User: Here are a target, the PBECR4 domain-containing protein from Vagococcus carniphilus, and a 67-residue minibinder.

Target: MCNLLDVVNEFDNKYNGKRFVCHTAYTPVSLFTIKFDNKQLPHLLGLHKIYKSNPAVILDEIITGKITNEKVKRHKNYGYIKDRFSCCLFLNQIFDNDDKMLVYISEIDKRNTMKLDIAFYESLSNKKYVLGLRKISEDTYAPTTFYSVKSNRKEFTNSKRVQINKIDLID

Starting binder: MKVTLEPGVDEDGEPYVQFIFTNEETGKTHSFEIYVPSPEDLTDDDFEMAIDLYMDAGYLEEHEEEL

Structure prediction before any mutation:
Amino acid sequence: MCNLLDVVNEFDNKYNGKRFVCHTAYTPVSLFTIKFDNKQLPHLLGLHKIYKSNPAVILDEIITGKITNEKVKRHKNYGYIKDRFSCCLFLNQIFDNDDKMLVYISEIDKRNTMKLDIAFYESLSNKKYVLGLRKISEDTYAPTTFYSVKSNRKEFTNSKRVQINKIDLID
Amino acid sequence: MKVTLEPGVDEDGEPYVQFIFTNEETGKTHSFEIYVPSPEDLTDDDFEMAIDLYMDAGYLEEHEEEL
Repeated sequence: MCNLLDVVNEFDNKYNGKRFVCHTAYTPVSLFTIKFDNKQLPHLLGLHKIYKSNPAVILDEIITGKITNEKVKRHKNYGYIKDRFSCCLFLNQIFDNDDKMLVYISEIDKRNTMKLDIAFYESLSNKKYVLGLRKISEDTYAPTTFYSVKSNRKEFTNSKRVQINKIDLID
Repeated sequence: MKVTLEPGVDEDGEPYVQFIFTNEETGKTHSFEIYVPSPEDLTDDDFEMAIDLYMDAGYLEEHEEEL
């Protein structure tokens, strides 16, 4: 299990306040930006299923040792979120590699209320994960959802599968 | 929380089961489809995943301003 303090520190160092510009050959979404902010991390980790505090408080309590892996493991909802602690490993797979990544562009989904406009759907350590993005402005998206796929089912069968050709970091 | 399962077929002819979760106190709903031929083909993992996503959807709806 990844240490929560290490995850928070890594996200703060590598992602917080950063924008990543992704380039594709798919004309309707030839360029899109992912904007990361520390306040996104607690719900990407699923901690909203355990703690009612706002994200800034949850982050502070992890940093000060009031929230620990040991305390989280005792909660009845731990099983739902334990895989999400690989969040930074998944992000590193996308942004540290030279390998081109696939994204899935959601076209229409009135039967699914997750509102994932763009998704990464990839394997990590023998599990499949989804990082879902929602549009927050014209070409900019925020990560809103990170979860492991627990069912052995096809995902994103009605989505346009698009390869990212290049990712640029903008400070 | 109340869950309703509605089988269907998408535009490409692929069968699915739509999970419809209703908050009994507010009447608000969230829904997700899982691609299986019928409700009888759903597994415990399918239900676990649907419940997990329901909790996420509820949180995001209440906190859209924090994105």

What does the site look like?

Expert: The structures here are models, and every effect on binding is a prediction drawn from them. The site is rich in basic and aromatic residues. Target helices supply His43, His48, Lys49, Tyr80 and Arg84, and its strands supply Arg134, Thr144 and Tyr147. Two target loops, Arg111 to Lys115 and Lys150 to Lys154, lie alongside. The binder lays its helix across the site, while its third strand runs beside target Thr113.

User: What does S31H/M55H/Y59F do to this parent sequence?

Expert: It ranks far worse. In the parent, binder Ser31 hydrogen-bonds through its backbone to target Thr113. On the binder helix, Met55 rests against target Lys49 and Tyr80, and Tyr59 against His43 and His48. The variant has no reliable pose, so its contacts are unknown, and no single substitution can be blamed.

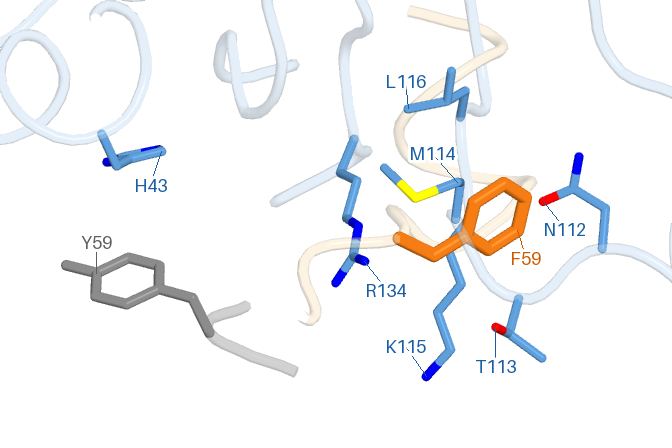
Y59F overlaid on the parent pose near target His43 and Met114, with the old side chain gray, the new one orange and target residues blue. Only one of the repeated predictions is pictured each time, with dashes for its possible hydrogen bonds; the text goes by what most predictions agree on, which may be fewer bonds.

User: And Y35F/D56L/Y59A?

Expert: The calculation strongly disfavors it. Binder Tyr35, in a loop, only grazes the target, but helix residue Asp56 hydrogen-bonds to target His48 and forms salt bridges with Lys49 and Arg84. Leucine can do neither, and alanine at 59 removes the ring lying against the target histidines. Either loss could help explain why no dependable pose emerges.

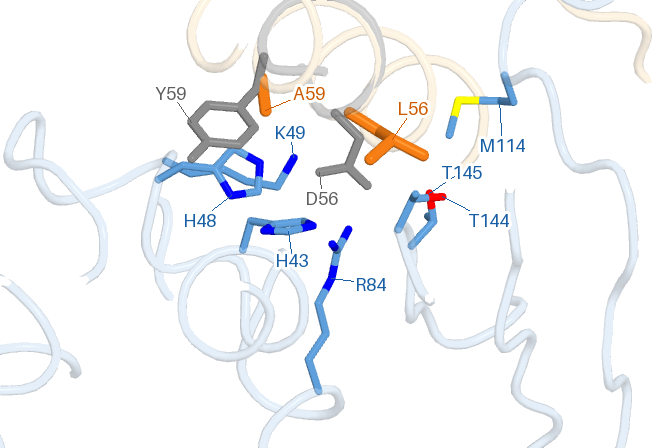
D56L and Y59A overlaid on the parent pose, near target His43, His48, Lys49 and Arg84.

User: What about Q18T?

Expert: It is predicted to be neutral. At this position on the binder's second strand, neither glutamine nor the shorter threonine keeps a steady target contact in this comparison. The parent sequence stays as it is.

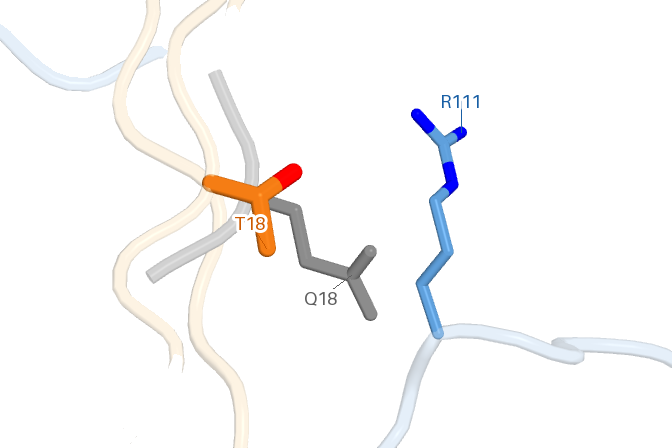
Q18T, with target Arg111 drawn.

User: How does D56F fare?

Expert: It ranks far worse, and no credible pose is found. This substitution stands alone, so it shows that binder position 56 is sensitive. Phenylalanine puts a bulky, uncharged ring where a small carboxylate met target His48, Lys49 and Arg84. Lost charge pairing is a likely cause, and crowding may add to it.

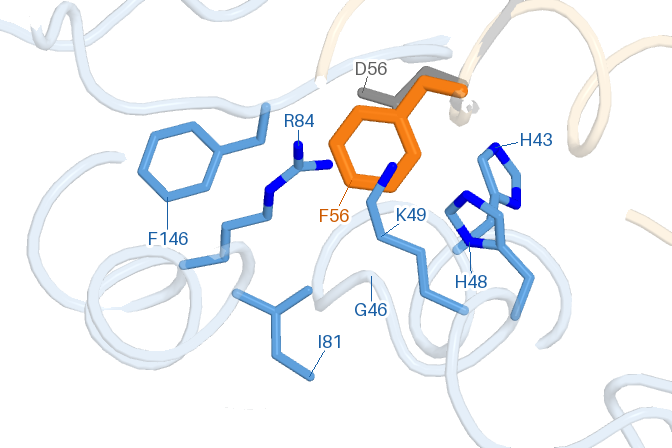
D56F overlaid on the parent pose, among target His48, Lys49 and Arg84.

User: What happens with D45V?

Expert: This variant ranks better and becomes the parent sequence. Asp45, on the binder helix, only brushes target Lys150 and Ser151, whereas valine settles against both. The aspartate makes no salt bridge despite the nearby lysine, so a compact nonpolar group probably makes better use of the position.

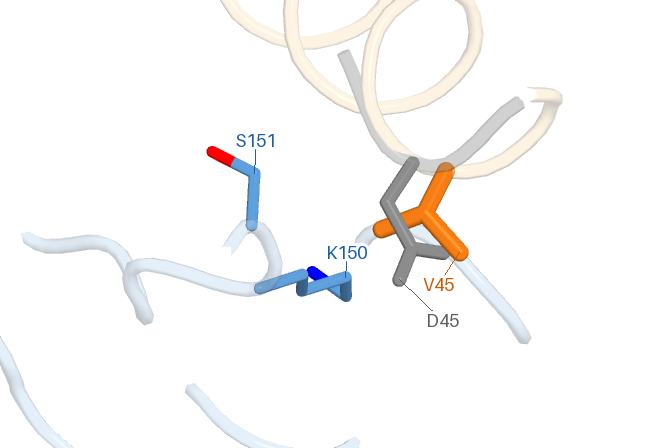
D45V beside target Lys150 and Ser151.

User: What is the result for E14D/L53F?

Expert: The pair is predicted to be strongly deleterious. Glu14, on the binder's second strand, forms a salt bridge with target Lys154, and helix residue Leu53 sits against target Tyr147. Aspartate keeps the charge but shortens the reach, while phenylalanine needs more room than leucine. With no trustworthy pose, both explanations remain guesses.

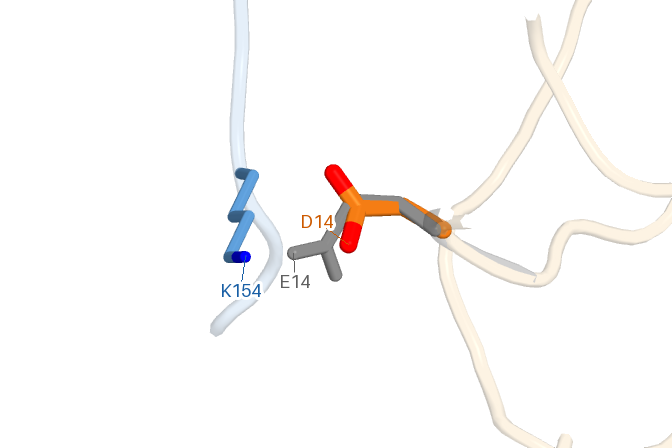
E14D overlaid on the parent pose, with target Lys154.

User: And E14D/D52N?

Expert: It also ranks far worse, without a settled pose. Binder Asp52 forms salt bridges with target Lys49 and Arg84, makes a backbone hydrogen bond to Lys49 and leans on Tyr80. Asparagine has nearly the same shape but no charge, which should weaken that pairing. However, E14D is present in this variant and the previous one, so it could contribute to both results.

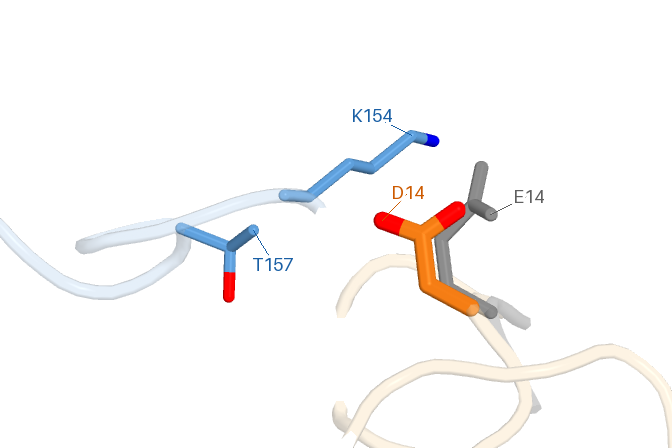
E14D overlaid on the parent pose, near target Lys154 and Thr157.

User: What does G58A do?

Expert: The calculation disfavors it. Neither glycine nor alanine at this binder helix position has a steady target contact. Elsewhere, binder Met49 and Leu53 gain contact with target Lys150 and Arg153, respectively, while binder Tyr16, Gln18 and Ser31 lose interactions with target Arg111. That suggests a shift in the pose, but the local contacts do not explain the result.

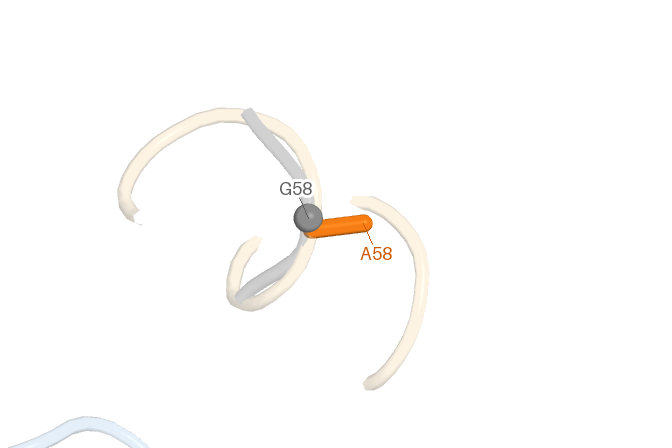
G58A, with no target residue near enough to be drawn.

User: How about H30Y/I51L?

Expert: It ranks far worse. On the binder's third strand, His30 hydrogen-bonds to target Thr113, and tyrosine replaces that bond with packing. On the helix, Ile51 lies against target Tyr80, which leucine hardly reaches. Binder Glu11 also gains contact with target Ile108, while binder Gln18 loses a hydrogen bond to the Arg111 backbone. Looser packing at Tyr80 is a plausible cost, though the substitutions are not separated.

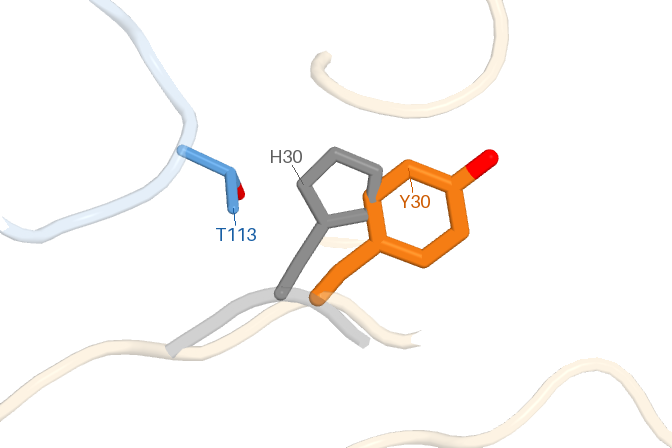
H30Y next to target Thr113.

User: What about E33D/D52E?

Expert: Although both keep their charge, the variant is strongly disfavored and cannot be placed with confidence. Glu33, on the binder's third strand, touches target Arg111 and lies near the like-charged Asp109. Glutamate at 52 lengthens the side chain that pairs with target Lys49 and Arg84. Reach may matter as well as charge, at either position.

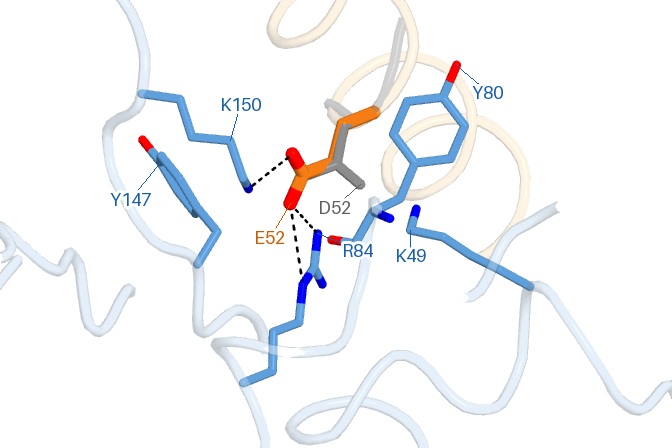
D52E near target Lys49, Tyr80 and Arg84.

User: And D56N/L60Y?

Expert: This is predicted to be highly deleterious. Asparagine removes the charge that binder Asp56 offers target Lys49 and Arg84. One helical turn along, Leu60 nestles against target His43, Arg134 and Thr144, where tyrosine may be too large. No reliable pose is available to distinguish these possibilities.

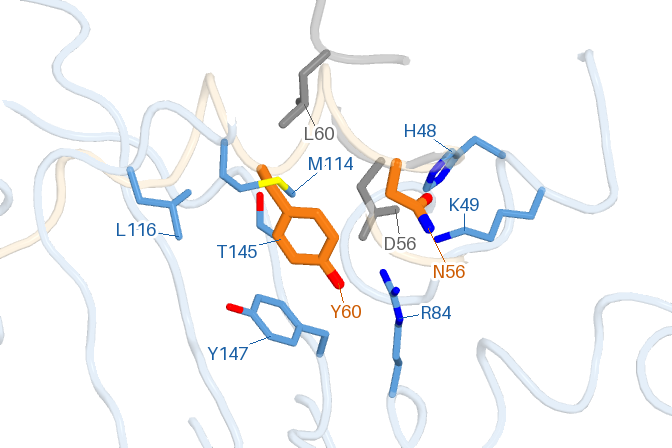
D56N and L60Y overlaid on the parent pose, near target His48, Lys49, Arg84 and Met114.

User: What does E14Q/D56N give?

Expert: It ranks far worse, again with an uncertain pose. Each substitution turns a binder acid into its neutral amide, giving up salt bridges to target Lys154 from position 14 and to Lys49 and Arg84 from position 56. Leucine, phenylalanine and asparagine at 56 all appear in much poorer variants, which fits a need for the charge, although only phenylalanine is tested alone.

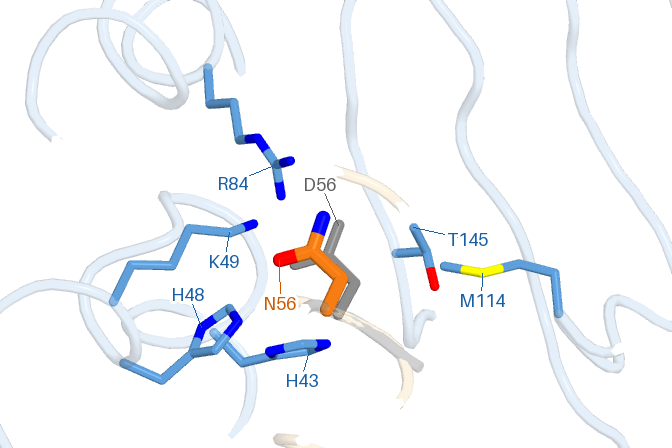
D56N overlaid on the parent pose, near target His48, Lys49 and Arg84.

User: How does T29I compare?

Expert: It ranks worse. Thr29, on the binder's third strand, has no steady target contact, and isoleucine only skims target Thr113. Farther away, binder Asp46 loses its hydrogen bond to target Ser151. The added nonpolar surface seems to gain little, but the contacts do not reveal why that distant bond goes.

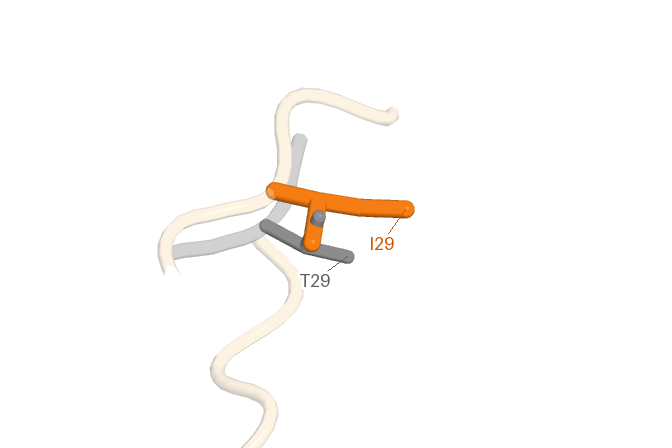
T29I, with no target residue within drawing range.

User: And L60I?

Expert: The substitution is predicted to be deleterious. Binder Leu60 reaches target His43, Arg134 and Thr144, but isoleucine keeps only His43. Branching closer to the backbone probably fits this spot less well. The binder's strand region also shifts: Ser31 loses its backbone pairing with target Thr113, Tyr35 trades target Thr157 for Asn152, and His30 and Ile34 gain contact with Thr113 and Asn152, respectively.

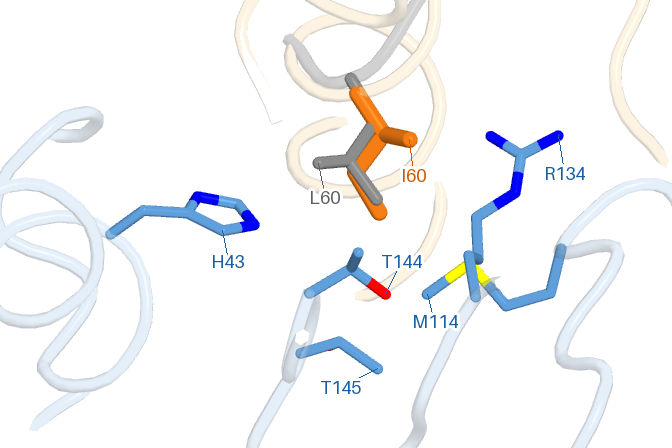
L60I among target His43, Arg134 and Thr144.

User: What about D46L/E48F/Y59H?

Expert: The calculation disfavors it heavily and gives no convincing pose. All three sit on the binder helix. Asp46 hydrogen-bonds to target Ser151 and pairs with Arg153, which leucine cannot do. Glu48 only lightly touches target Tyr80, and histidine at 59 offers a smaller ring to target His43 and His48. Every variant altering Tyr59 fares poorly, but each carries other substitutions too.

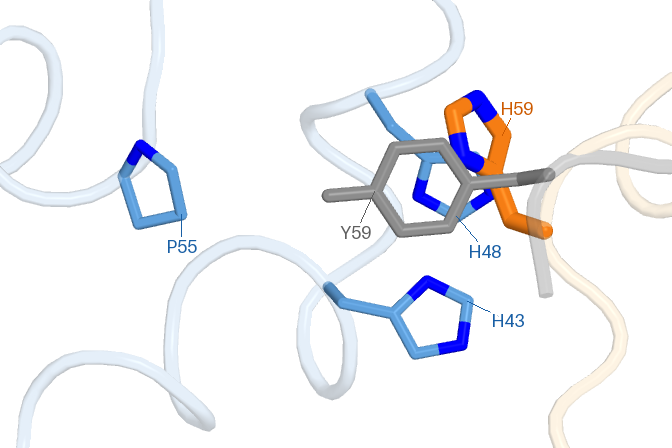
Y59H overlaid on the parent pose, beside target His43, His48 and Pro55.

User: What happens with G8K/M49E/G58A?

Expert: It ranks better and is the new parent sequence. Binder Met49, on the helix, rests against target Tyr147 and Val149. Glutamate instead lies along the neighboring target loop, hydrogen-bonding to the backbone of Lys150 and Ser151 and to the Ser151 side chain, and forming a salt bridge with Arg153. Binder Ile34 and Tyr35 gain contact with Ser151 and Asn152 in that loop, while binder Tyr16, Gln18 and Ser31 lose theirs with target Arg111.

Lys8, on the binder's first strand, and Ala58 make no steady target contact, and G58A alone ranks worse. M49E is therefore the likeliest source of the gain, since a carboxylate suits backbone NH groups and arginine, but no variant isolates it.

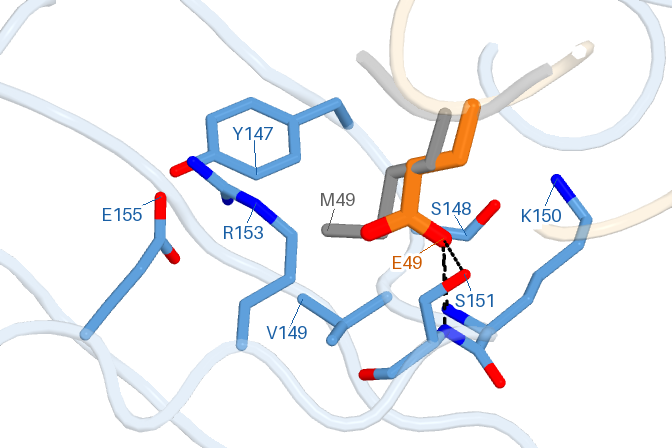
M49E with target Tyr147, Val149, Lys150, Ser151 and Arg153.

User: And H30Y/E61D?

Expert: The pair is favored by the calculation, and both substitutions are kept. In this parent, binder His30 and Glu61 have no steady target contact. Tyr30 now lies against target Thr113, Asp61 on the helix forms a salt bridge with target Lys115, and binder Phe32 gains contact with target Met114. Either substitution could be responsible. H30Y also appears in a much poorer variant with I51L, where His30 had a hydrogen bond to lose, so its effect may depend on context.

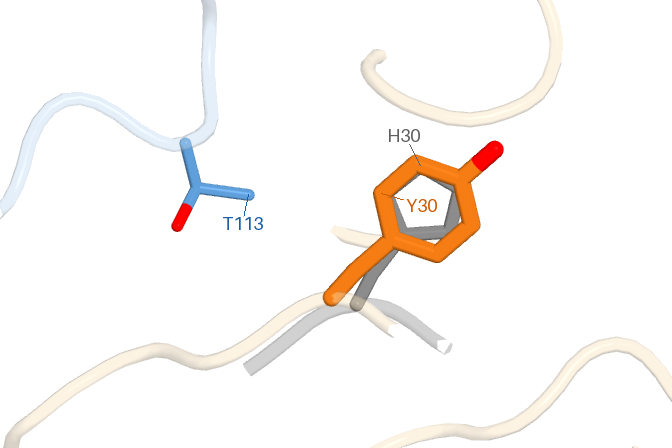
H30Y alongside target Thr113.

User: Which design is best overall?

Expert: That last variant, which carries G8K/H30Y/D45V/M49E/G58A/E61D. It ranks far better than the start, and its interface is predicted with confidence.

Final binder: MKVTLEPKVDEDGEPYVQFIFTNEETGKTYSFEIYVPSPEDLTDVDFEEAIDLYMDAAYLDEHEEEL

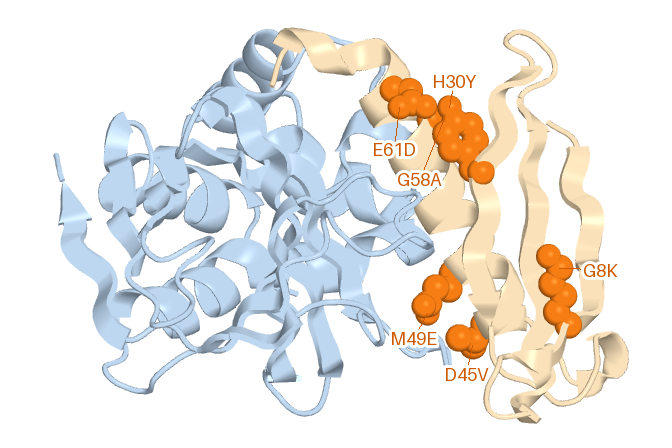
The whole final complex, with the target pale blue, the binder pale orange and side chains that differ from the start as orange spheres.

User: What does this target want from a binder?

Expert: The predictions favor a helix that presents acids to the target's basic residues. Binder Asp52 and Asp56 meet target Lys49 and Arg84, with the more direct evidence supporting Asp56. Binder Asp46 and Glu49 engage the target loop around Ser151, while Asp61 and the strand residue Glu14 pair with target Lys115 and Lys154.

Around those charges, the models favor closely fitted nonpolar and aromatic side chains: binder Val45 against target Lys150, Ile51 and Met55 against Tyr80, Leu53 against Tyr147, Tyr59 against His43 and His48, and Leu60 against His43, Arg134 and Thr144. Single substitutions support valine at 45 and leucine at 60, while the others rest on contacts and combined variants. On the binder's third strand, Tyr30 to Phe32 cover target Thr113 and Met114.

The calculations argue against a bulky ring at 56, isoleucine at 29 or 60, and G58A on its own. Less directly, they discourage neutralizing or resizing the acids at 14 and 52, or removing the charge at 56. Even a conservative substitution can be costly where a side chain already fits.